The target was the NTP pyrophosphohydrolase MazG putative catalytic core domain-containing protein from Clostridia.

Target sequence: MDKKSQEFKNLIYDLANGSLDLAHFPVAESKYVENEYEEGKLCSNLYSEMRDAYDRICTRLGKSDQEDRDVEIIINNLLDIGKYLSMKMYDYGYLFSTNKI

Starting antibody Fv, numbered sequentially along each chain: VH: EVQLVQSGAEVKKPGESLKISCKGSGYTFTPSLIGWVRQMPGKGLEWMGVINPDLGDTRYSPSFQGQVTISADKSISTAYLQWSSLKASDTAMYYCARQAGPSPTFSNRELKIVWGKGTTVTVSS VL: QSVLTQPPSASGTPGQRVTISCSGSSSNIESSYVYWYQQLPGTAPKLFIYRNNERPSGVPDRFSGSKSGTSASLAISGLRSEDEADYYCAALDKSEDRGVFGTGTKVTVL

The two are predicted to dock like this:
């Protein structure tokens, strides 16, 4: 298995992000990669705070469907930046762990 | 629209081989995991196994290890379930399923699982 | 060999609340997300609950999921005739590294 492939990094990211249905699609890596969105974990708490703030913004703006395009852009671009940087950090972690300095 | 198209119903005799297919359309299967589920007549759902064609990993339920072969052809977005020698106890409905869609966004972290309509396999003498 | 145990049947009249239990273990329900599927006769299963208590778009809010310890529950409030179906829980079993389905519950609307 190519642990440097984009496909492998995508799998590890999805496990950490809690975005896989492991009941129907179990993978061995789930024994080693924790779901960081489990109840009580930091990412879960931050996500809840973001959801609450988003709802308050939409209420103040009179958004009956509780959606706003500009807030969606802000949040999703930050999440995309985070995903991109996490993939880079994986590569750097692999590089430095396999090289003596 | 993401869809899973399963091959047609099969009527076979014990000892015959069989390979059924599950073809995906829509190219947003990431990660590319395909699971198989059996449902014997009048019975519940049973997880059979899963394949990741991108990584070449296949996992089986212990009850199905060595009993079936799960494979895939990534170039045509198709997964297969295969028996070398069918038994009457293989008579069942076989579903494939995939987790659909692009990476989740803030507003859409909904899990979407796409199921094929199933392939009926009948094995009788 | 792990199995999630459900009652074979449950019933109610329209408007009643019906609950379906799902009994597992520390290696599955307690440590993993619980999913619930509805299966109408002759059709593929449809996801009704994921991540213990979340509903996909299009699933009525009268369906709710919960779990406590090694058990999970699906509740249907305001039972309707279209809810007559088989219902399955599912979870990852971490000790066996496999998905497990519940034994299934047939819900009948009287």
């Amino acid at each position: 298995m190519d642990k440097k492939s984009q496909e492998f990094k995508n799998l590890i990211y999805d496990l950490a992000n809690g975005s896989l249905d492991l009941a129907h699609f179990p993978v061995a890596e789930s024994k080693y990669v924790e779901n960081e969105y489990e109840e009580g974990k930091l990412c879960s708490n931050l996500y809840s705070e973001m959801r609450d703030a988003y709802d308050r913004i939409c209420t103040r703006l009179g958004k009956s469907d509780q959606e706003d395009r500009d807030v969606e852009i802000i949040i999703n671009n930050l999440l995309d930046i985070g995903k991109y940087l996490s993939m880079k950090m994986y590569d750097y972690g692999y590089l430095f762990s396999t090289n003596k300095i | 629209e993401v869809q899973l198209v399963q091959s047609g119903a099969e009527v076979k005799k014990p000892g015959e081989s069989l390979k059924i297919s599950c073809k995906g359309s829509g190219y947003t299967f990431t990660p590319s995991l395909i699971g198989w589920v059996r449902q014997m007549p009048g019975k519940g759902l049973e997880w059979m196994g899963v394949i990741n064609p991108d990584l070449g990993d296949t996992r089986y339920s212990p009850s199905f290890q060595g009993q079936v072969t799960i494979s895939a052809d990534k170039s045509i977005s198709t997964a297969y379930l295969q028996w070398s020698s069918l038994k009457a106890s293989d008579t069942a409905m076989y579903y494939c399923a995939r987790q659909a869609g692009p990476s989740p966004t803030f507003s859409n972290r909904e899990l979407k699982i796409v199921w094929g309509k199933g392939t009926t396999v009948t094995v009788s003498s | 060999q792990s199995v999630l145990t459900q009652p074979p049947s449950a019933s109610g009249t329209p408007g009643q609340r019906v609950t379906i239990s799902c009994s597992g273990s520390s290696s599955n329900i307690e440590s993993s997300y619980v999913y619930w599927y509805q299966q109408l006769p002759g059709t593929a299963p449809k996801l009704f609950i994921y991540r213990n208590n979340e509903r996909p778009s299009g699933v009525p809010d009268r369906f709710s999921g919960s779990k406590s310890g090694t058990s999970a529950s699906l509740a249907i409030s305001g039972l309707r005739s279209e809810d007559e179906a088989d219902y399955y829980c599912a979870a990852l079993d971490k000790s066996e590294d496999r998905g497990v389905f519940g034994t299934g519950t047939k819900v009948t609307v009287l």

All structures and binding effects were computational predictions, not experimental measurements.

## Round 1

Heavy-chain Pro31Ile with light-chain Ala91Ser, Asp97Leu and Arg98Gly was predicted to weaken binding greatly. Pro31 had rested against target Leu20 and Asp97 had formed a salt bridge with target Lys31, while the other two residues only grazed the target. The variant could not be placed reliably, so the cause remained unclear, and the starting design stayed the incumbent.

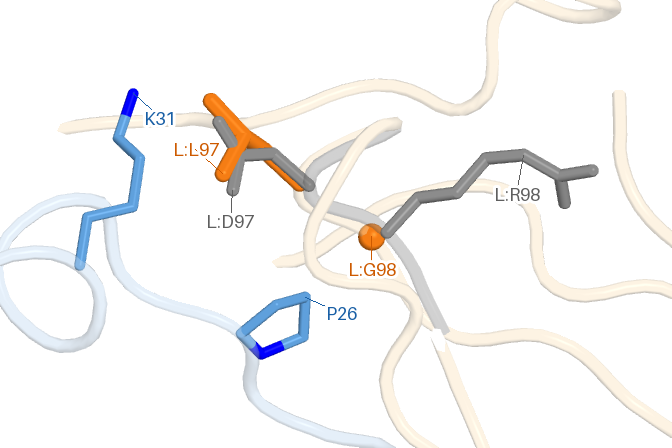
Light-chain Asp97Leu and Arg98Gly, overlaid on the earlier pose near target Pro26 and Lys31, with old side chains gray, new ones orange and target residues blue. Each close-up shows one of several predicted models, with close polar atoms joined by dashes; the text counts only contacts that most of the models share.

## Round 2

Heavy-chain Leu33Asp and Phe106Val, together with light-chain Leu92Phe, were predicted to be damaging. Leu33 had covered target Phe25 and Val27, Phe106 had lain against target Tyr47, Met50, Arg51, Tyr54 and Ile75, and Leu92 had touched target Leu22. No dependable pose emerged, although placing a carboxylate against a nonpolar patch was a plausible liability.

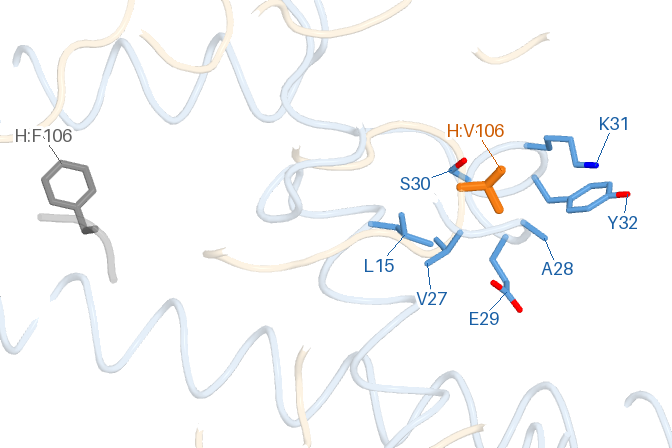
Heavy-chain Phe106Val, overlaid on the earlier pose, with target Leu15 and Val27 through Tyr32.

## Round 3

Heavy-chain Ile34Ser, Pro104Arg, Thr105Pro and Ser107Leu were predicted to strengthen binding and gave a new incumbent. Pro104 had touched target Ser19, whereas arginine reached target Glu67 and Glu72 and formed salt bridges with both. Position 107 exchanged a hydrogen bond to target Glu72 for packing against target Arg51, and positions 34 and 105 remained marginal. Pairing a cation with the acidic patch probably helped, though no mutation was tested alone.

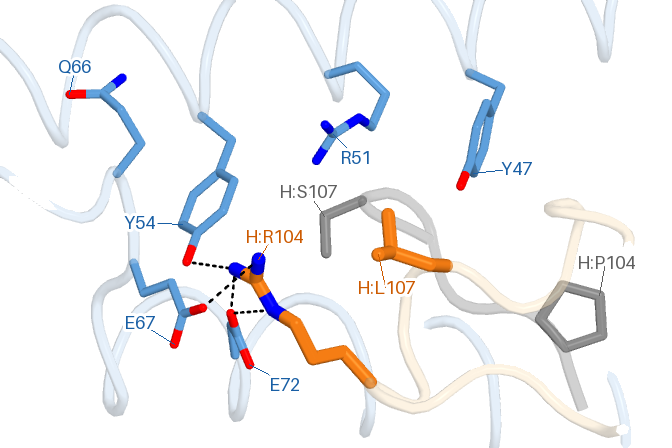
Heavy-chain Pro104Arg and Ser107Leu near target Arg51, Glu67 and Glu72, with the old binder overlaid on the new pose.

## Round 4

The combination of heavy-chain Gly101Leu and Leu111Ile with light-chain Asp97Asn was predicted to be advantageous, and all were carried forward. Neutral Asn97 gave up the salt bridge to target Lys31 and hydrogen-bonded to the backbone of target Val27. An amide can donate such a bond, which a carboxylate cannot. Position 111 still lay against target Asp21, and position 101 made no lasting contact. The salt bridge appeared dispensable, but the gain belonged to the set.

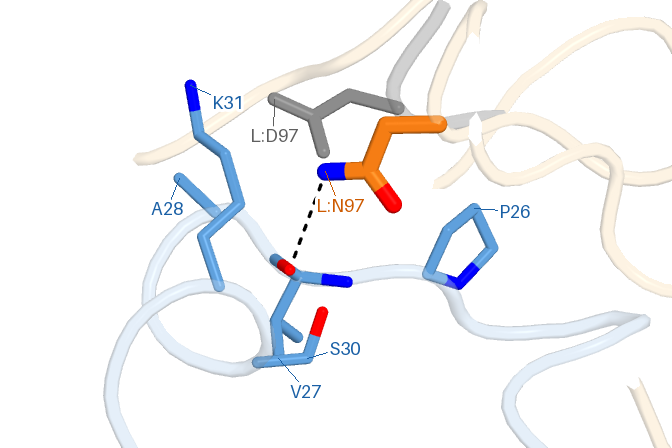
Light-chain Asp97Asn beside target Val27 and Lys31.

## Round 5

A large loss of binding was predicted for light-chain Tyr35Asn, Arg98Trp and Gly99Ile. Tyr35 had packed against target Asp21 and Ala23, while positions 98 and 99 had only brushed target Pro26, with 99 also near Ala23. Removing one ring and adding bulk nearby may have spoiled the fit around this target loop, but no trustworthy pose was available to check.

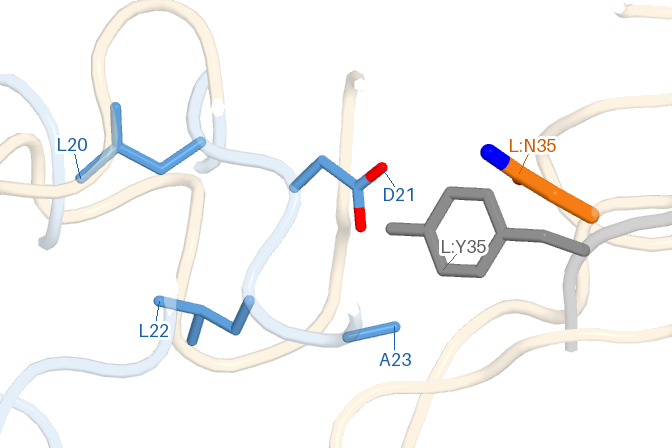
Light-chain Tyr35Asn, overlaid on the earlier pose beside target Leu20 through Ala23.

## Round 6

Heavy-chain Leu55Phe and Ala97Val with light-chain Gly99Arg were predicted to weaken binding. The pose shifted, and position 55 moved from target Glu7, Phe8 and Leu11 to the more polar Gln6, Glu7 and Asn10. Val97 met target His24, and Arg99 hydrogen-bonded to the backbone of target Ala23 and His24. However, heavy-chain Trp47 lost its own bond to that His24 backbone and its packing against target Pro26. The larger side chains may have displaced established contacts.

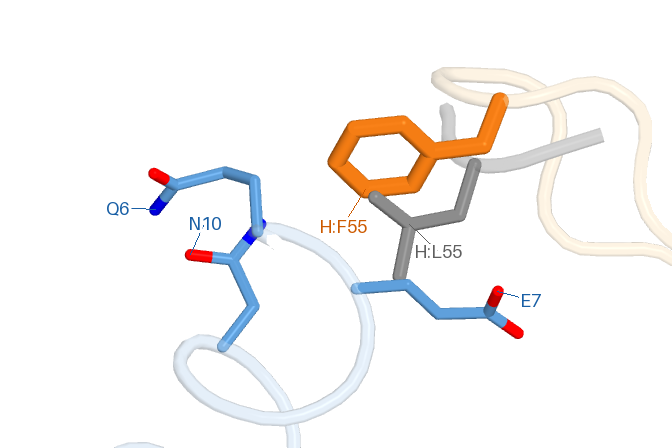
Heavy-chain Leu55Phe near target Gln6, Glu7 and Asn10, with the old binder overlaid on the new pose.

## Round 7

Heavy-chain Arg104Leu, combined with light-chain Ala90Gly and Arg98Pro, was predicted to be severely damaging. Leucine could not pair with target Glu67 and Glu72 and found no stable contact. Pro98 settled against target Pro26 and Gly90 stayed peripheral, while light-chain Asn97 lost its bond to target Val27. The missing salt bridges were a likely contributor.

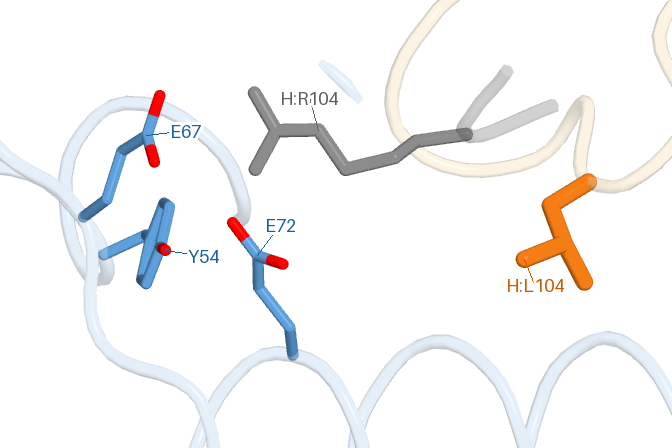
Heavy-chain Arg104Leu with target Tyr54, Glu67 and Glu72.

## Round 8

With heavy-chain Leu33Ile and light-chain Tyr35Met and Gly99His, binding was predicted to weaken sharply. Ile33 kept target Phe25 but exchanged Val27 for Leu20, and Met35 moved from target Asp21 toward His24. His99 bonded to the backbone of target Ala23, yet hydrogen bonds were lost from heavy-chain Trp47 to target His24, light-chain Tyr33 to target Asn35, and light-chain Arg51 to target Gly18. As in round 6, filling position 99 coincided with the loss of the Trp47 bond, suggesting crowding.

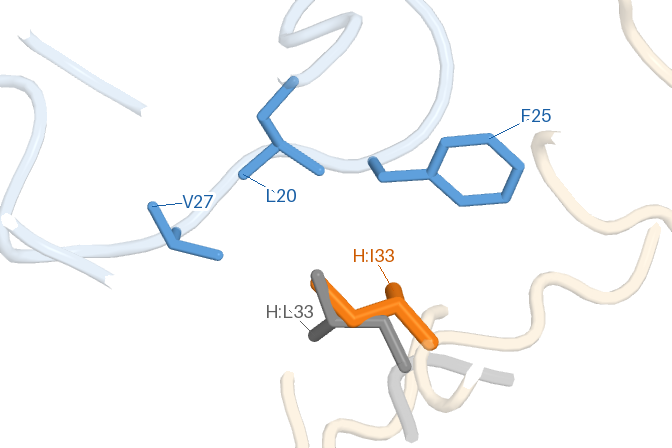
Heavy-chain Leu33Ile beside target Leu20, Phe25 and Val27.

## Round 9

Heavy-chain Ser34Trp, Val50Ile and Arg109Thr were predicted to weaken binding substantially. Arg109 had hydrogen-bonded to the side chain and backbone of target Asn17 and lain against target Tyr37 and Tyr47, whereas threonine scarcely reached Tyr47. Heavy-chain Arg104 also lost its salt bridges. Ile50 added target Val27 to its packing, and Trp34 stayed marginal. The long arginine at 109 may have helped hold the whole CDR-H3 loop in place.

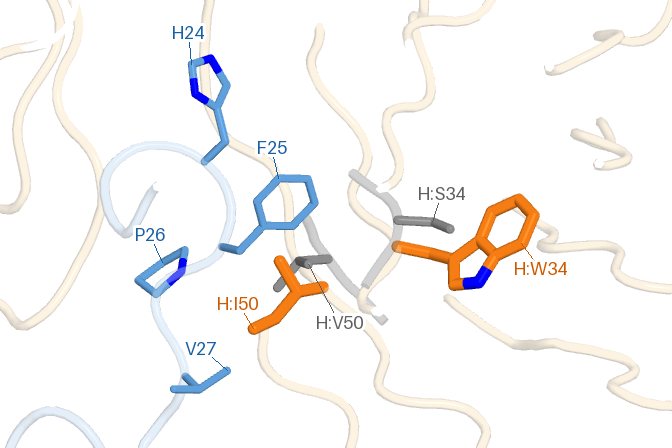
Heavy-chain Val50Ile and Ser34Trp near target His24 through Val27.

## Round 10

The predicted effect of heavy-chain Asp54Leu, Arg59Tyr and Arg109Ile was severely damaging. Asp54 had touched target Glu7, and Arg59 had touched target Pro26. Isoleucine at 109 could not supply arginine's side-chain hydrogen bonds, which may have mattered at target Asn17, but the variant's pose was too uncertain to tell.

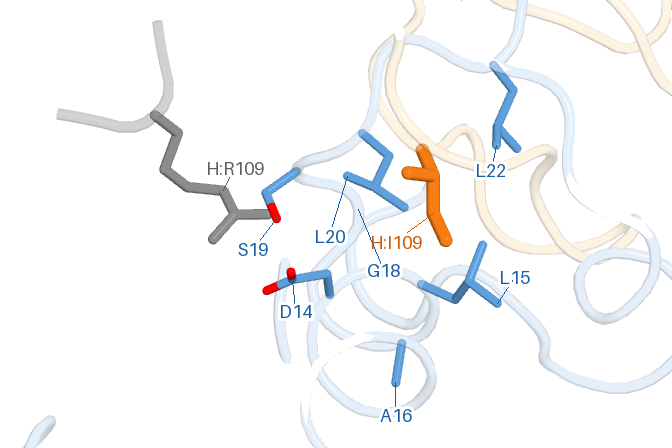
Heavy-chain Arg109Ile, overlaid on the earlier pose, with target Asp14, Gly18, Ser19 and Leu20.

## Round 11

Heavy-chain Gln99Leu and Arg104Pro with light-chain Asn97Gln were predicted to weaken binding markedly. Gln99 had hydrogen-bonded to the backbone of target Ser19 and Asp21, while leucine offered only packing against target Leu20 and Phe25. Pro104 disengaged from the target glutamates, and the longer Gln97 bonded to target Ser30 instead of Val27. The added nonpolar contact apparently did not repay the lost polar ones.

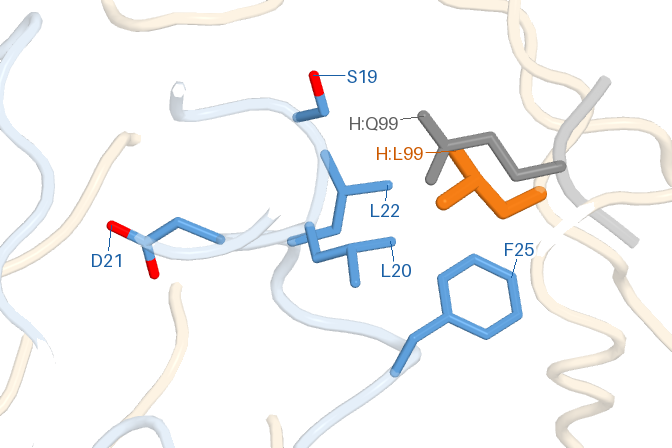
Heavy-chain Gln99Leu beside target Ser19, Leu20, Asp21 and Phe25.

## Round 12

Weaker binding was predicted for heavy-chain Leu33Gln, Asn52Asp and Phe106Pro. Gln33 retained target Phe25 but lost Val27, Asp52 lost a faint contact with target Leu11, and Pro106 no longer reached target Leu79. Heavy-chain Arg104 moved its salt bridge from target Glu67 to Asp80. Reduced hydrophobic coverage and a rearranged CDR-H3 were both plausible causes.

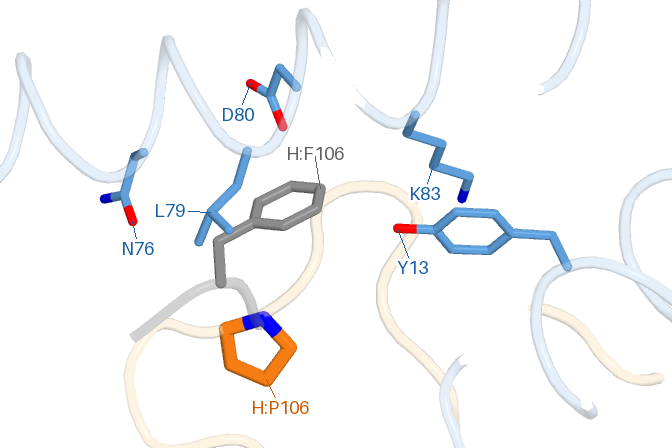
Heavy-chain Phe106Pro with target Asn76, Leu79 and Asp80.

## Round 13

Heavy-chain Ser34Ile, Arg104Pro and Ile111Leu, each a return to the starting residue, were predicted to be damaging. The salt bridges to target Glu67 and Glu72 disappeared, Leu111 only skimmed target Ser19 and Asp21, and heavy-chain Leu107 lost contact with target Glu72. Position 34 remained marginal. The result supported a role for Arg104 without isolating it.

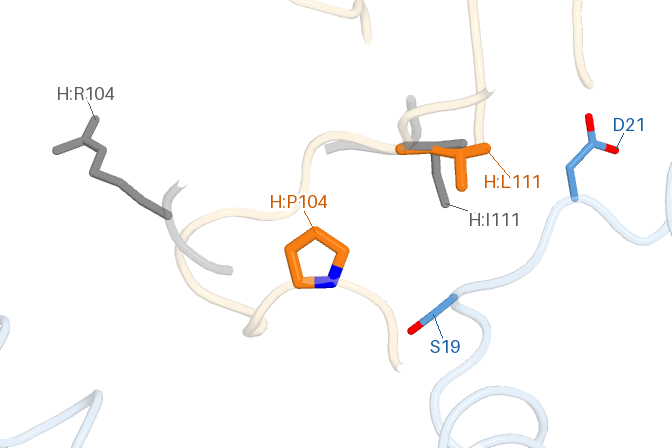
Heavy-chain Arg104Pro and Ile111Leu with target Ser19 and Asp21, the old binder overlaid on the new pose.

## Round 14

Heavy-chain Arg104Lys and Arg109Glu, joined by light-chain Tyr35Trp and Leu92Trp, were predicted to weaken binding greatly. Lysine kept the charge that had faced target Glu67 and Glu72, but glutamate reversed the charge beside target Asn17. The tryptophans added bulk where smaller residues had met target Asp21, Leu22 and Ala23. With no credible pose, the round could not show whether lysine alone would be tolerated.

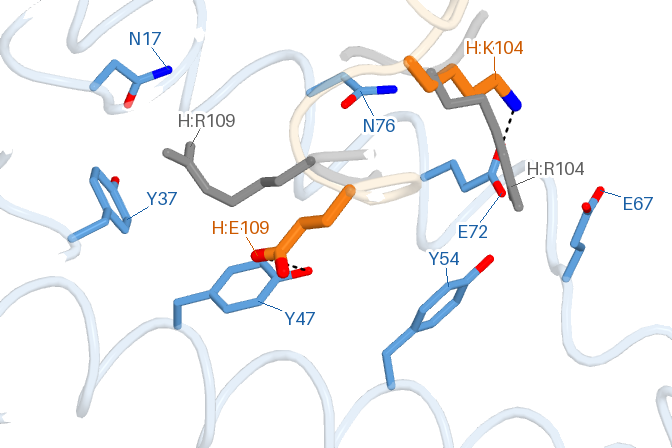
Heavy-chain Arg104Lys and Arg109Glu, overlaid on the earlier pose near target Asn17, Tyr47, Glu67 and Glu72.

## Round 15

Heavy-chain Phe29Ser, Pro31Thr and Pro53Leu were predicted to strengthen binding and were retained. Pro31 had simply packed against target Leu20. Thr31 hydrogen-bonded to the backbone of target Asn10 and engaged target Asp14 through both its side chain and its backbone. Threonine supplies a hydroxyl and a backbone NH, both absent from proline. Ser29 came just within reach of target Leu20, and position 53 still had no persistent contact. The new bonds offered the clearest explanation, although the other mutations could have reshaped the loops.

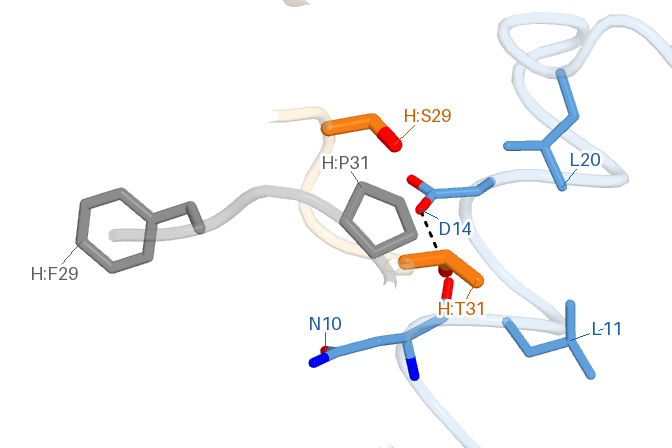
Heavy-chain Pro31Thr and Phe29Ser near target Asn10, Asp14 and Leu20.

## The final design and the target's preferences

The best design combined the mutations of rounds 3, 4 and 15. It was predicted to bind far more strongly than the start, with moderate confidence in the modelled interface.

Final sequence: VH: EVQLVQSGAEVKKPGESLKISCKGSGYTSTTSLSGWVRQMPGKGLEWMGVINLDLGDTRYSPSFQGQVTISADKSISTAYLQWSSLKASDTAMYYCARQALPSRPFLNREIKIVWGKGTTVTVSS VL: QSVLTQPPSASGTPGQRVTISCSGSSSNIESSYVYWYQQLPGTAPKLFIYRNNERPSGVPDRFSGSKSGTSASLAISGLRSEDEADYYCAALDKSENRGVFGTGTKVTVL

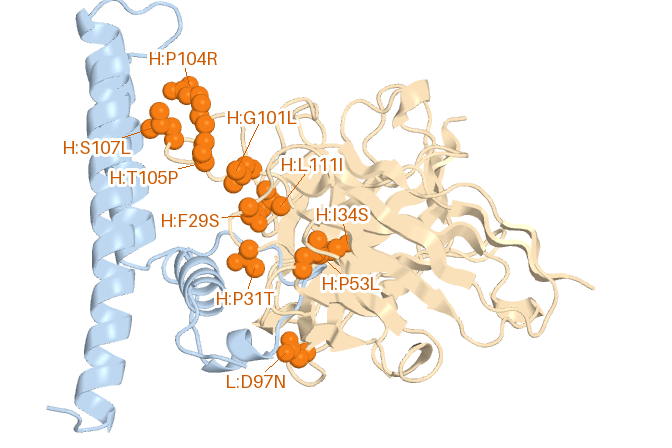
The final complex, with the target pale blue, the binder pale orange and side chains that differ from the start shown as orange spheres.

The predictions favored a close fit around the target loop from Gly18 to Val27. Heavy-chain Leu33, Trp47 and Val50 supplied nonpolar surface for target Phe25 and Pro26, while light-chain Tyr35, Tyr37 and Phe101 gathered around target His24. Polar side chains at heavy-chain Gln99 and light-chain Arg51 and Asn97 bonded to the loop's backbone.

Beyond that loop, the predictions favored heavy-chain Arg104 opposite target Glu67 and Glu72, Arg109 at target Asn17, and a small hydrogen-bond donor, Thr31, at target Asn10 and Asp14. Hydrophobic heavy-chain Leu55, Phe106 and Leu107 covered the target helices at Phe8, Leu79 and Ile75, respectively.

They disfavored designs that replaced heavy-chain Arg104 or Arg109, altered heavy-chain Leu33 or light-chain Tyr35, shrank heavy-chain Phe106, or enlarged light-chain Gly99. Because every round combined mutations, these preferences were inferred from recurring patterns and were not established for any single residue.